The target is the proteolytic subunit of the ATP-dependent Clp protease from Pseudomonadota, part of a bacterial machine that degrades proteins. The site consists of helical surfaces and neighbouring loops, where charged side chains lie among hydrophobic ones.

The target sequence is: MALHIVHFIGPINHNSASTVRNLCLQALLNGATEIELHMSSEGGNMTAGFALYFFLKSLPVPLTTHNIGSVESVAVVIFLAGQKRYACPGTRFLIHPLHWGFGSLAAADHARVSEWRDCLDFDAERYAKVVLDTTTEAGTPTDIHTNLFGNARIFDADEAVKAGLIHRAVQAQLPPAGTTCHWWN

The starting design, a 63-residue minibinder, is: MSEADKAVLRRLVKRKLEENGGKGLSYDHRMAVAREFRRQTGSTALLPEIMFQIDRNVVELRQ

Predicted complex (target, then binder):
């Protein structure tokens, strides 16, 4: 078993998603047979987040994800790519309504407003699909559409176990020096 | 959504849960419920509203 640990702290955007992907590829090129992604992120760009999610799901080795701070918004989707999922005690997950930033406040016609709603609805439904399919067997089902369309929800580590977001609350314990390869942003 | 429609949807969710051995429902299971709901009722409710109600019924019925 050749475990490699990828460490990520920061927002989700095109550059950071590319960085995590590249670190995972470097781990594989250097003989990783198992990858752990230790992460804390407020989320960010939905497109980049889903691209990273699908890349992580395509990994040819087992993936473990470990919340080491806060996993929020689209970062929850990325985190759920882990076949095994853990969180340190004291960390949290945040699922909140999706939003679109209107950088230009120029007038929008009905077609533009409709297109923006369609984009939000599409992202919300694919977010919901990832959560629901990953947590199907949870003892306390998640009211995911409420959280994506209405009221944000914070899960502490115990709530995350019950919701099926994680398998166990456990402190991340880094292996002794020289026993594994580390990659970081 | 009318109270009659909500009753239909709850019945469909309960049936789907029973068919699945009381286990939780995947997204595709929920979409199947939503499609059957529309077929039976002719409802024009938007998909997010139907899925919201399915989520709540799964939460309530699995407790």

On the target, Glu125, Ala128, Lys129, Leu132 and Asp133 lie along a helix, and a loop running from Thr136 through Asp143 leads on to His145, Thr146 and Phe149. All residues numbered above 100 belong to the target, and the rest to the binder. Each step makes one swap in the parent sequence, the best design so far. Every structure here is a computed model, and every binding outcome is a prediction drawn from such models, not a measurement.

What happens with Asp28Tyr, when the aspartate in the binder's second helix forms a salt bridge to the target's Lys129? The swap is predicted to be deleterious, so Asp28 stays. Tyrosine finds no lasting contact, which suggests that a neutral ring cannot replace the charge pair.

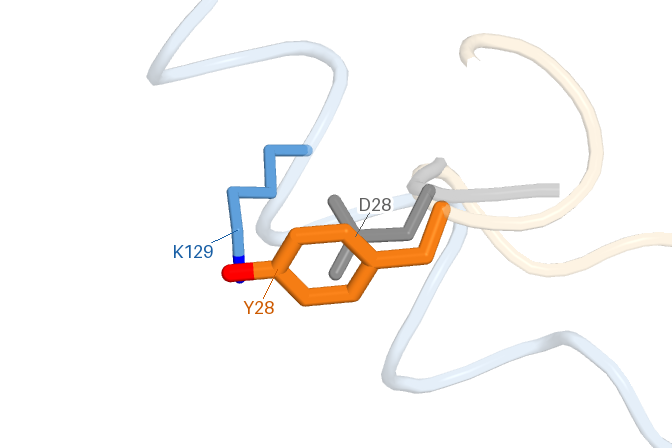
Asp28Tyr beside target Lys129, with the old side chain in gray, the new one in orange and the target in blue. Only one of the repeated predictions is pictured each time, with dashes for its possible hydrogen bonds; only those that persist from model to model count as bonds in the text.

Next door, Tyr27 hydrogen-bonds to Glu125, rests against Glu125, Ala128 and Lys129, and bonds through its backbone to Asp133. How does Tyr27Ile fare? The prediction is strongly deleterious, and the parent sequence is kept. The binder no longer has a reliable modelled position, perhaps because a short, branched side chain supplies neither the ring nor the hydroxyl.

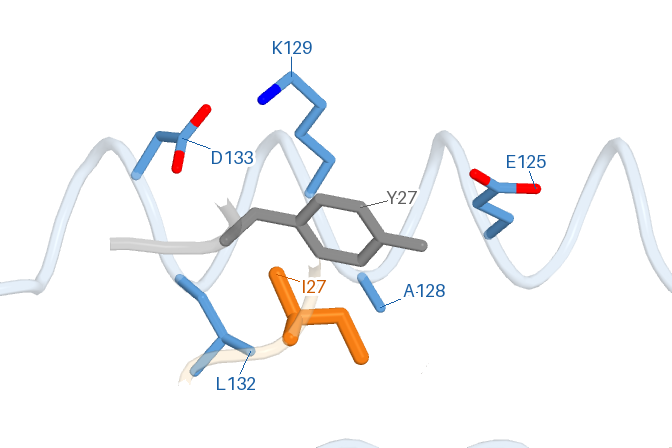
Tyr27Ile with target Glu125, Ala128, Lys129, Leu132 and Asp133.

And Tyr27Phe, which keeps the ring against the target helix but omits the hydroxyl facing Glu125? This too is predicted to be strongly deleterious, and Tyr27 remains. Again the binder cannot be placed with confidence. Since only the hydroxyl differs, its hydrogen bond to Glu125 is probably central.

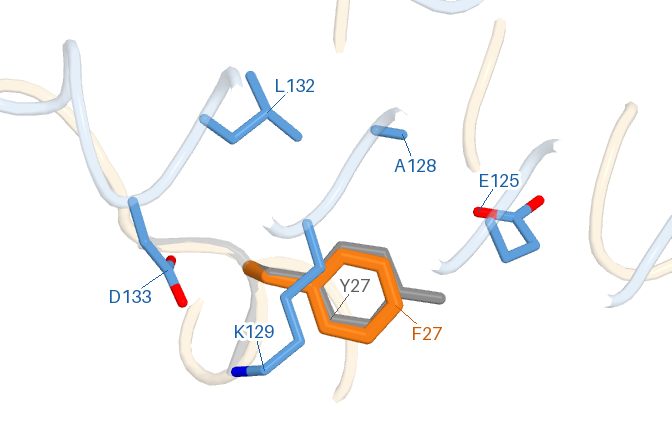
Tyr27Phe with target Glu125, Ala128, Lys129, Leu132 and Asp133.

In the binder's third helix, Asp55 hydrogen-bonds to His145 and the backbone of Ile144 and His145, while pressing against the similarly charged Asp143. What does Asp55Ile do? Its predicted effect is strongly deleterious, so it is dropped. No dependable pose emerges. Isoleucine removes the repulsion, but it plausibly gives up the hydrogen bonds without having the shape to compensate.

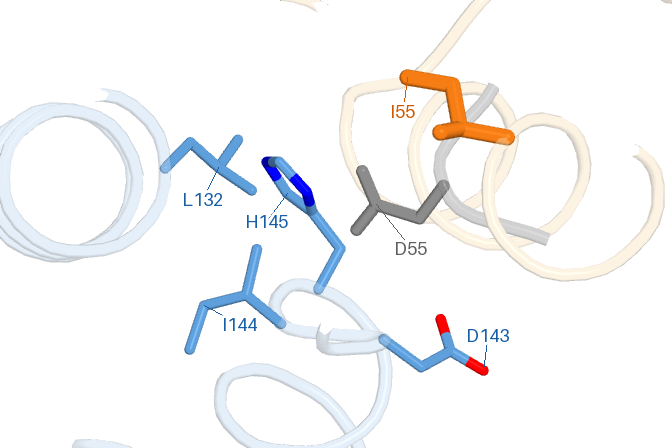
Asp55Ile, overlaid on the parent's pose, with target Leu132, Asp143, Ile144 and His145.

What about Leu25Asn, at a binder loop residue that only grazes Thr136? It is predicted to be strongly deleterious, and leucine is retained. The binder's placement becomes uncertain, which so faint a contact does not explain. Leucine may help hold the loop leading into Tyr27.

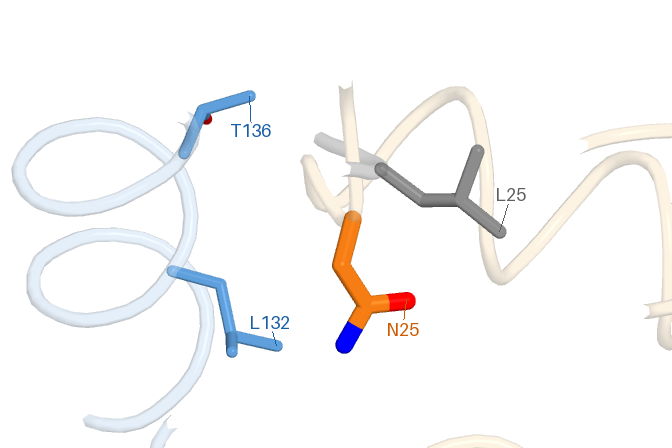
Leu25Asn, overlaid on the parent's pose, with target Leu132 and Thr136.

How does Asp55Tyr compare, putting an aromatic ring where aspartate bonds to Ile144 and His145 and crowds Asp143? The swap is predicted to be beneficial and enters the parent sequence. Tyr55 lies against Pro141, Thr142 and Asp143. Elsewhere, Tyr27 gains contact with Leu132, Phe52 moves from His145 and Thr146 to Asp143, and Arg56 loses its salt bridge to Asp143. Isoleucine also removed the charge, so the likely advantage is a flat ring that fits along the target loop.

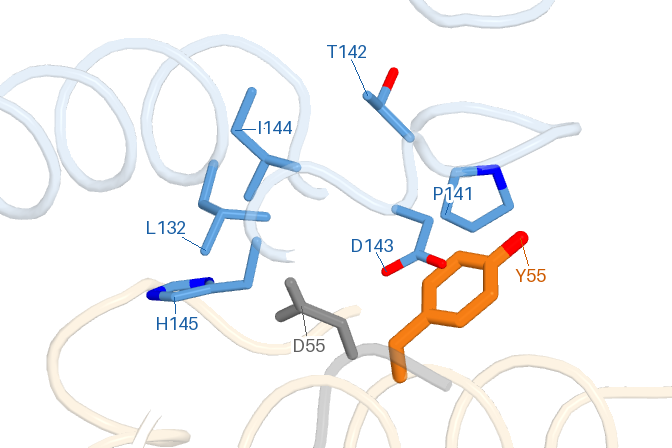
Asp55Tyr with target Leu132, Pro141, Thr142, Asp143, Ile144 and His145.

Near the end of the third helix, Arg62 now only brushes Thr136, Glu137 and Ala138. What follows from Arg62Val? The predicted result is deleterious, so arginine stays. Valine makes no persistent contact, and it may be that a long, positive side chain is useful near the acidic Glu137.

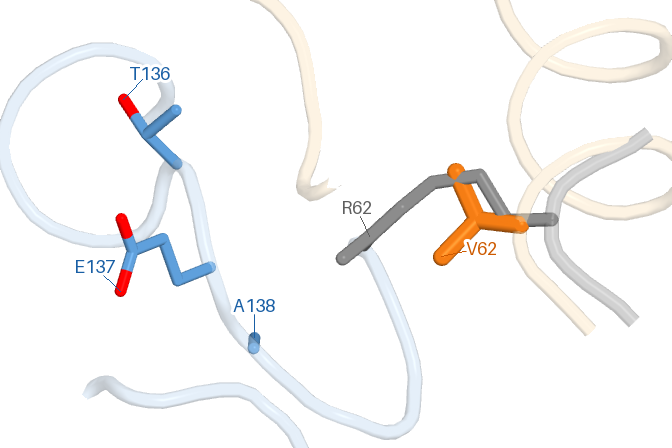
Arg62Val with target Thr136, Glu137 and Ala138.

Phe52, also in the third helix, leans on Asp143. What comes of shrinking it with Phe52Ser? This step is predicted to be beneficial and is carried forward. Ser52 hydrogen-bonds to Asp143 and Thr146, and Tyr55 gains a hydrogen bond to the backbone of Pro141. A smaller residue may let the helix settle more comfortably against the target.

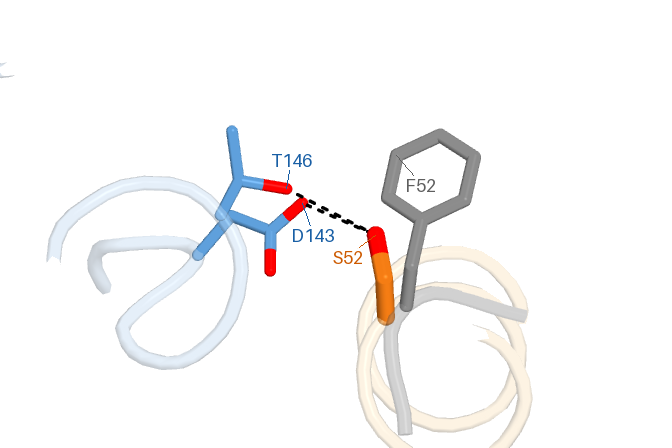
Phe52Ser with target Asp143 and Thr146.

What if Ser52Val replaces the hydroxyl that bonds to Asp143 and Thr146 with a small hydrophobic group? The prediction is roughly neutral, and the parent sequence keeps serine. Valine rests against His145 instead. Compact size may therefore matter more here than those particular hydrogen bonds.

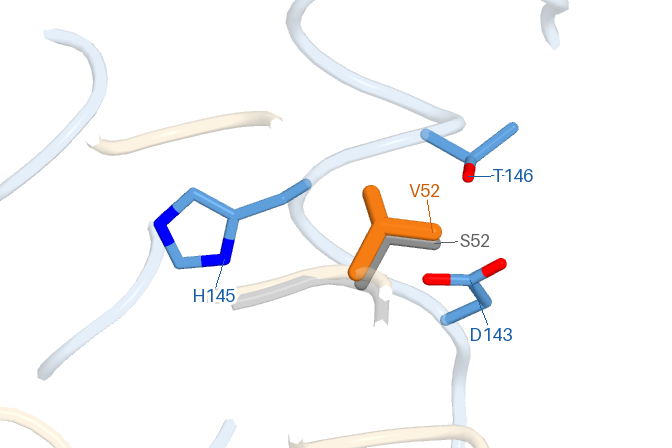
Ser52Val with target Asp143, His145 and Thr146.

Back in the binder loop, Ser26 makes glancing contact with Asp133 and Thr136. Where does Ser26Asn lead? It is predicted to be beneficial, and Asn26 joins the parent sequence. Asparagine sits against Asp133, probably because its extra length closes a gap that serine leaves.

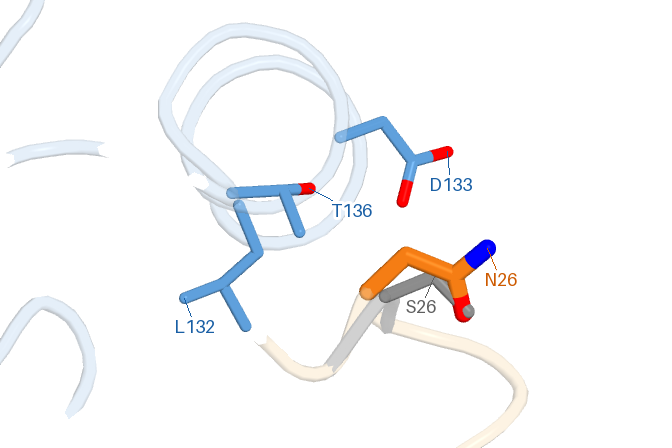
Ser26Asn with target Leu132, Asp133 and Thr136.

Leu47, in the third helix, scarcely reaches Glu125. What should we expect of Leu47Asn? The swap is predicted to be strongly deleterious and is set aside. Asparagine holds no stable contact, and the binder shifts: Tyr27 leaves Ala128, Met51 leaves His145, and Pro48 trades Phe149 for His145. Ser52 presses on Asp143, and Glu49 comes close to that same negative charge. Leucine may support the binder's own helical packing, and with it the alignment of the interface.

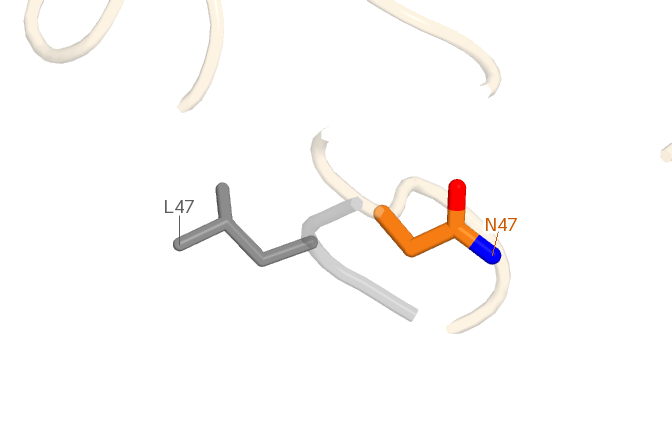
Leu47Asn, with the parent overlaid on the variant's pose and no target residue near enough to draw.

How does Ser52Leu turn out, with a larger hydrophobic residue replacing the serine bonded to Asp143 and Thr146? Here the prediction is deleterious, so serine remains. Leucine only skims those two residues. With serine and valine both tolerated, and phenylalanine and leucine both ranking below serine, bulk is the likeliest problem.

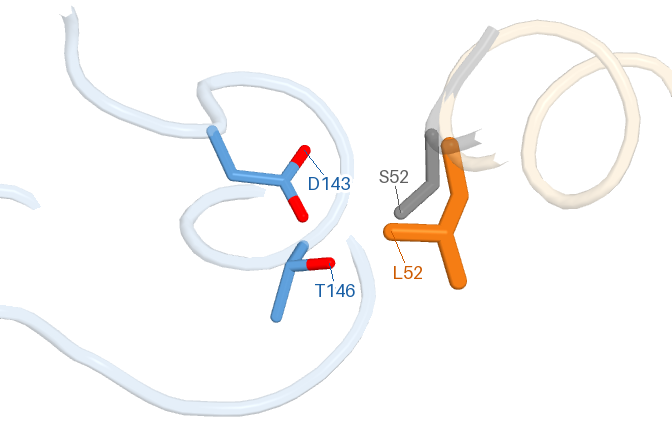
Ser52Leu with target Asp143 and Thr146.

Tyr55 covers Pro141, Thr142 and Asp143 and bonds to the Pro141 backbone. What is the effect of Tyr55Ala? It is predicted to be deleterious, leaving the parent sequence unchanged. Alanine touches only Asp143. The target's Glu137 also loses a backbone hydrogen bond from Gly24 and a salt bridge from Arg62, both present in the parent, while Arg62 turns to the backbone of Ala138. The ring seems to help position the binder along this whole loop.

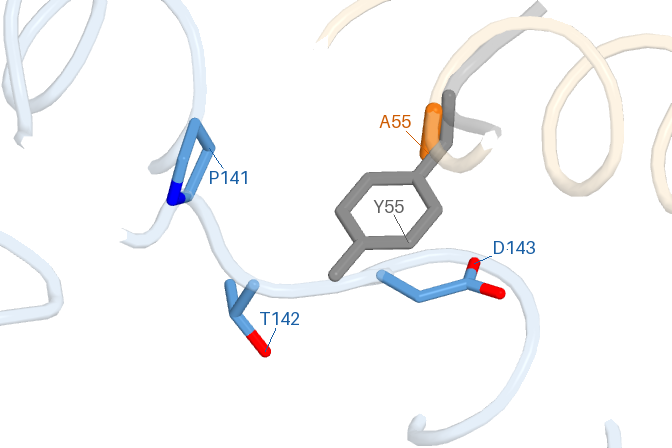
Tyr55Ala with target Pro141, Thr142 and Asp143.

And Tyr55Gly, which removes the side chain lying along Pro141, Thr142 and Asp143 altogether? Again the predicted effect is deleterious, and tyrosine stays. Glycine has no consistent contact, and the same bonds to Glu137 disappear. Lys23 now meets Glu137, Arg56 pairs with Asp143, and Arg62 bonds to the Ala138 backbone, but these gains apparently do not make up for the ring.

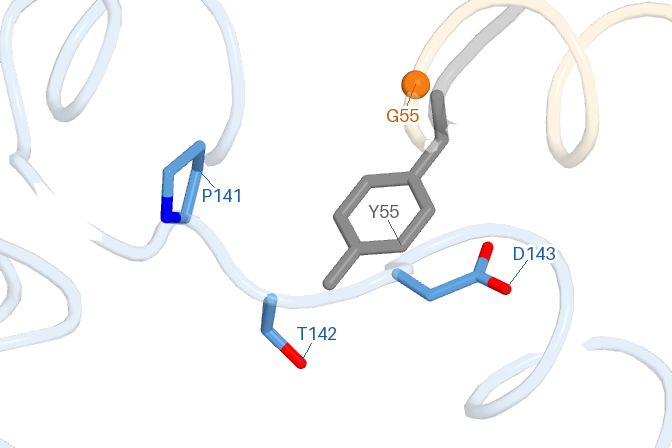
Tyr55Gly with target Pro141, Thr142 and Asp143.

A helical turn further along, Val59 lightly touches Pro141. What does Val59Asn change? The swap is predicted to be about neutral, and valine is kept. Asparagine touches Pro141 just as lightly, suggesting a tolerant position at the rim of the interface.

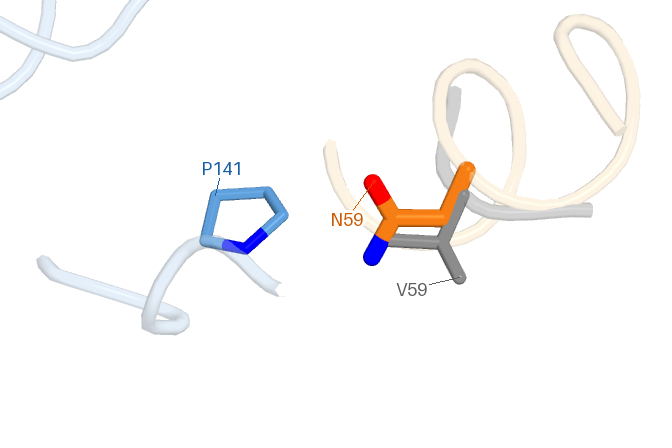
Val59Asn with target Pro141.

The best design overall carries Ser26Asn, Phe52Ser and Asp55Tyr. It is predicted to bind far better than the starting design, and its interface is modelled with confidence.

Its sequence is: MSEADKAVLRRLVKRKLEENGGKGLNYDHRMAVAREFRRQTGSTALLPEIMSQIYRNVVELRQ

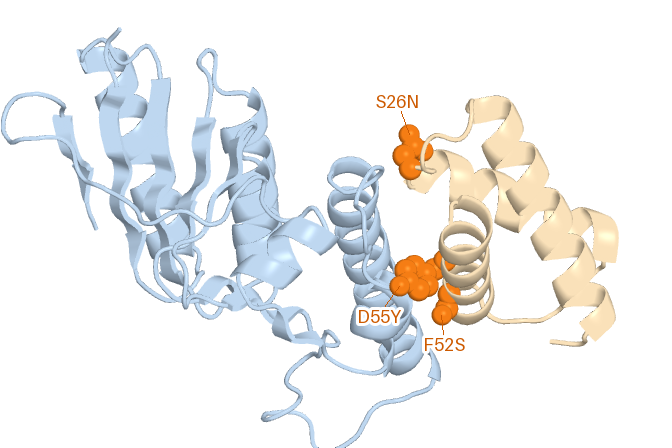
The whole final complex, with the target in pale blue, the binder in pale orange and the side chains from Ser26Asn, Phe52Ser and Asp55Tyr as orange spheres.

What, then, does this target want from a binder? Along the target helix, the predictions favor Tyr27 with its hydroxyl on Glu125, an acidic residue at 28 facing Lys129, and Asn26 against Asp133. Along the target loop, they favor Tyr55 spread over Pro141 to Asp143, a small residue such as serine or valine at 52, and Arg62 within reach of Glu137. Gly24 on Glu137, Arg30 on Leu132, Pro48 on Phe149 and Met51 on His145 complete the modelled interface, though no swap tests them.

The predictions disfavor losing the hydroxyl at 27 or the charges at 28 and 62, a bulky side chain at 52, and isoleucine, alanine or glycine at 55. They also favor leucine over polar asparagine at 25 and 47, where side chains that hardly meet the target may hold the binding surface in shape.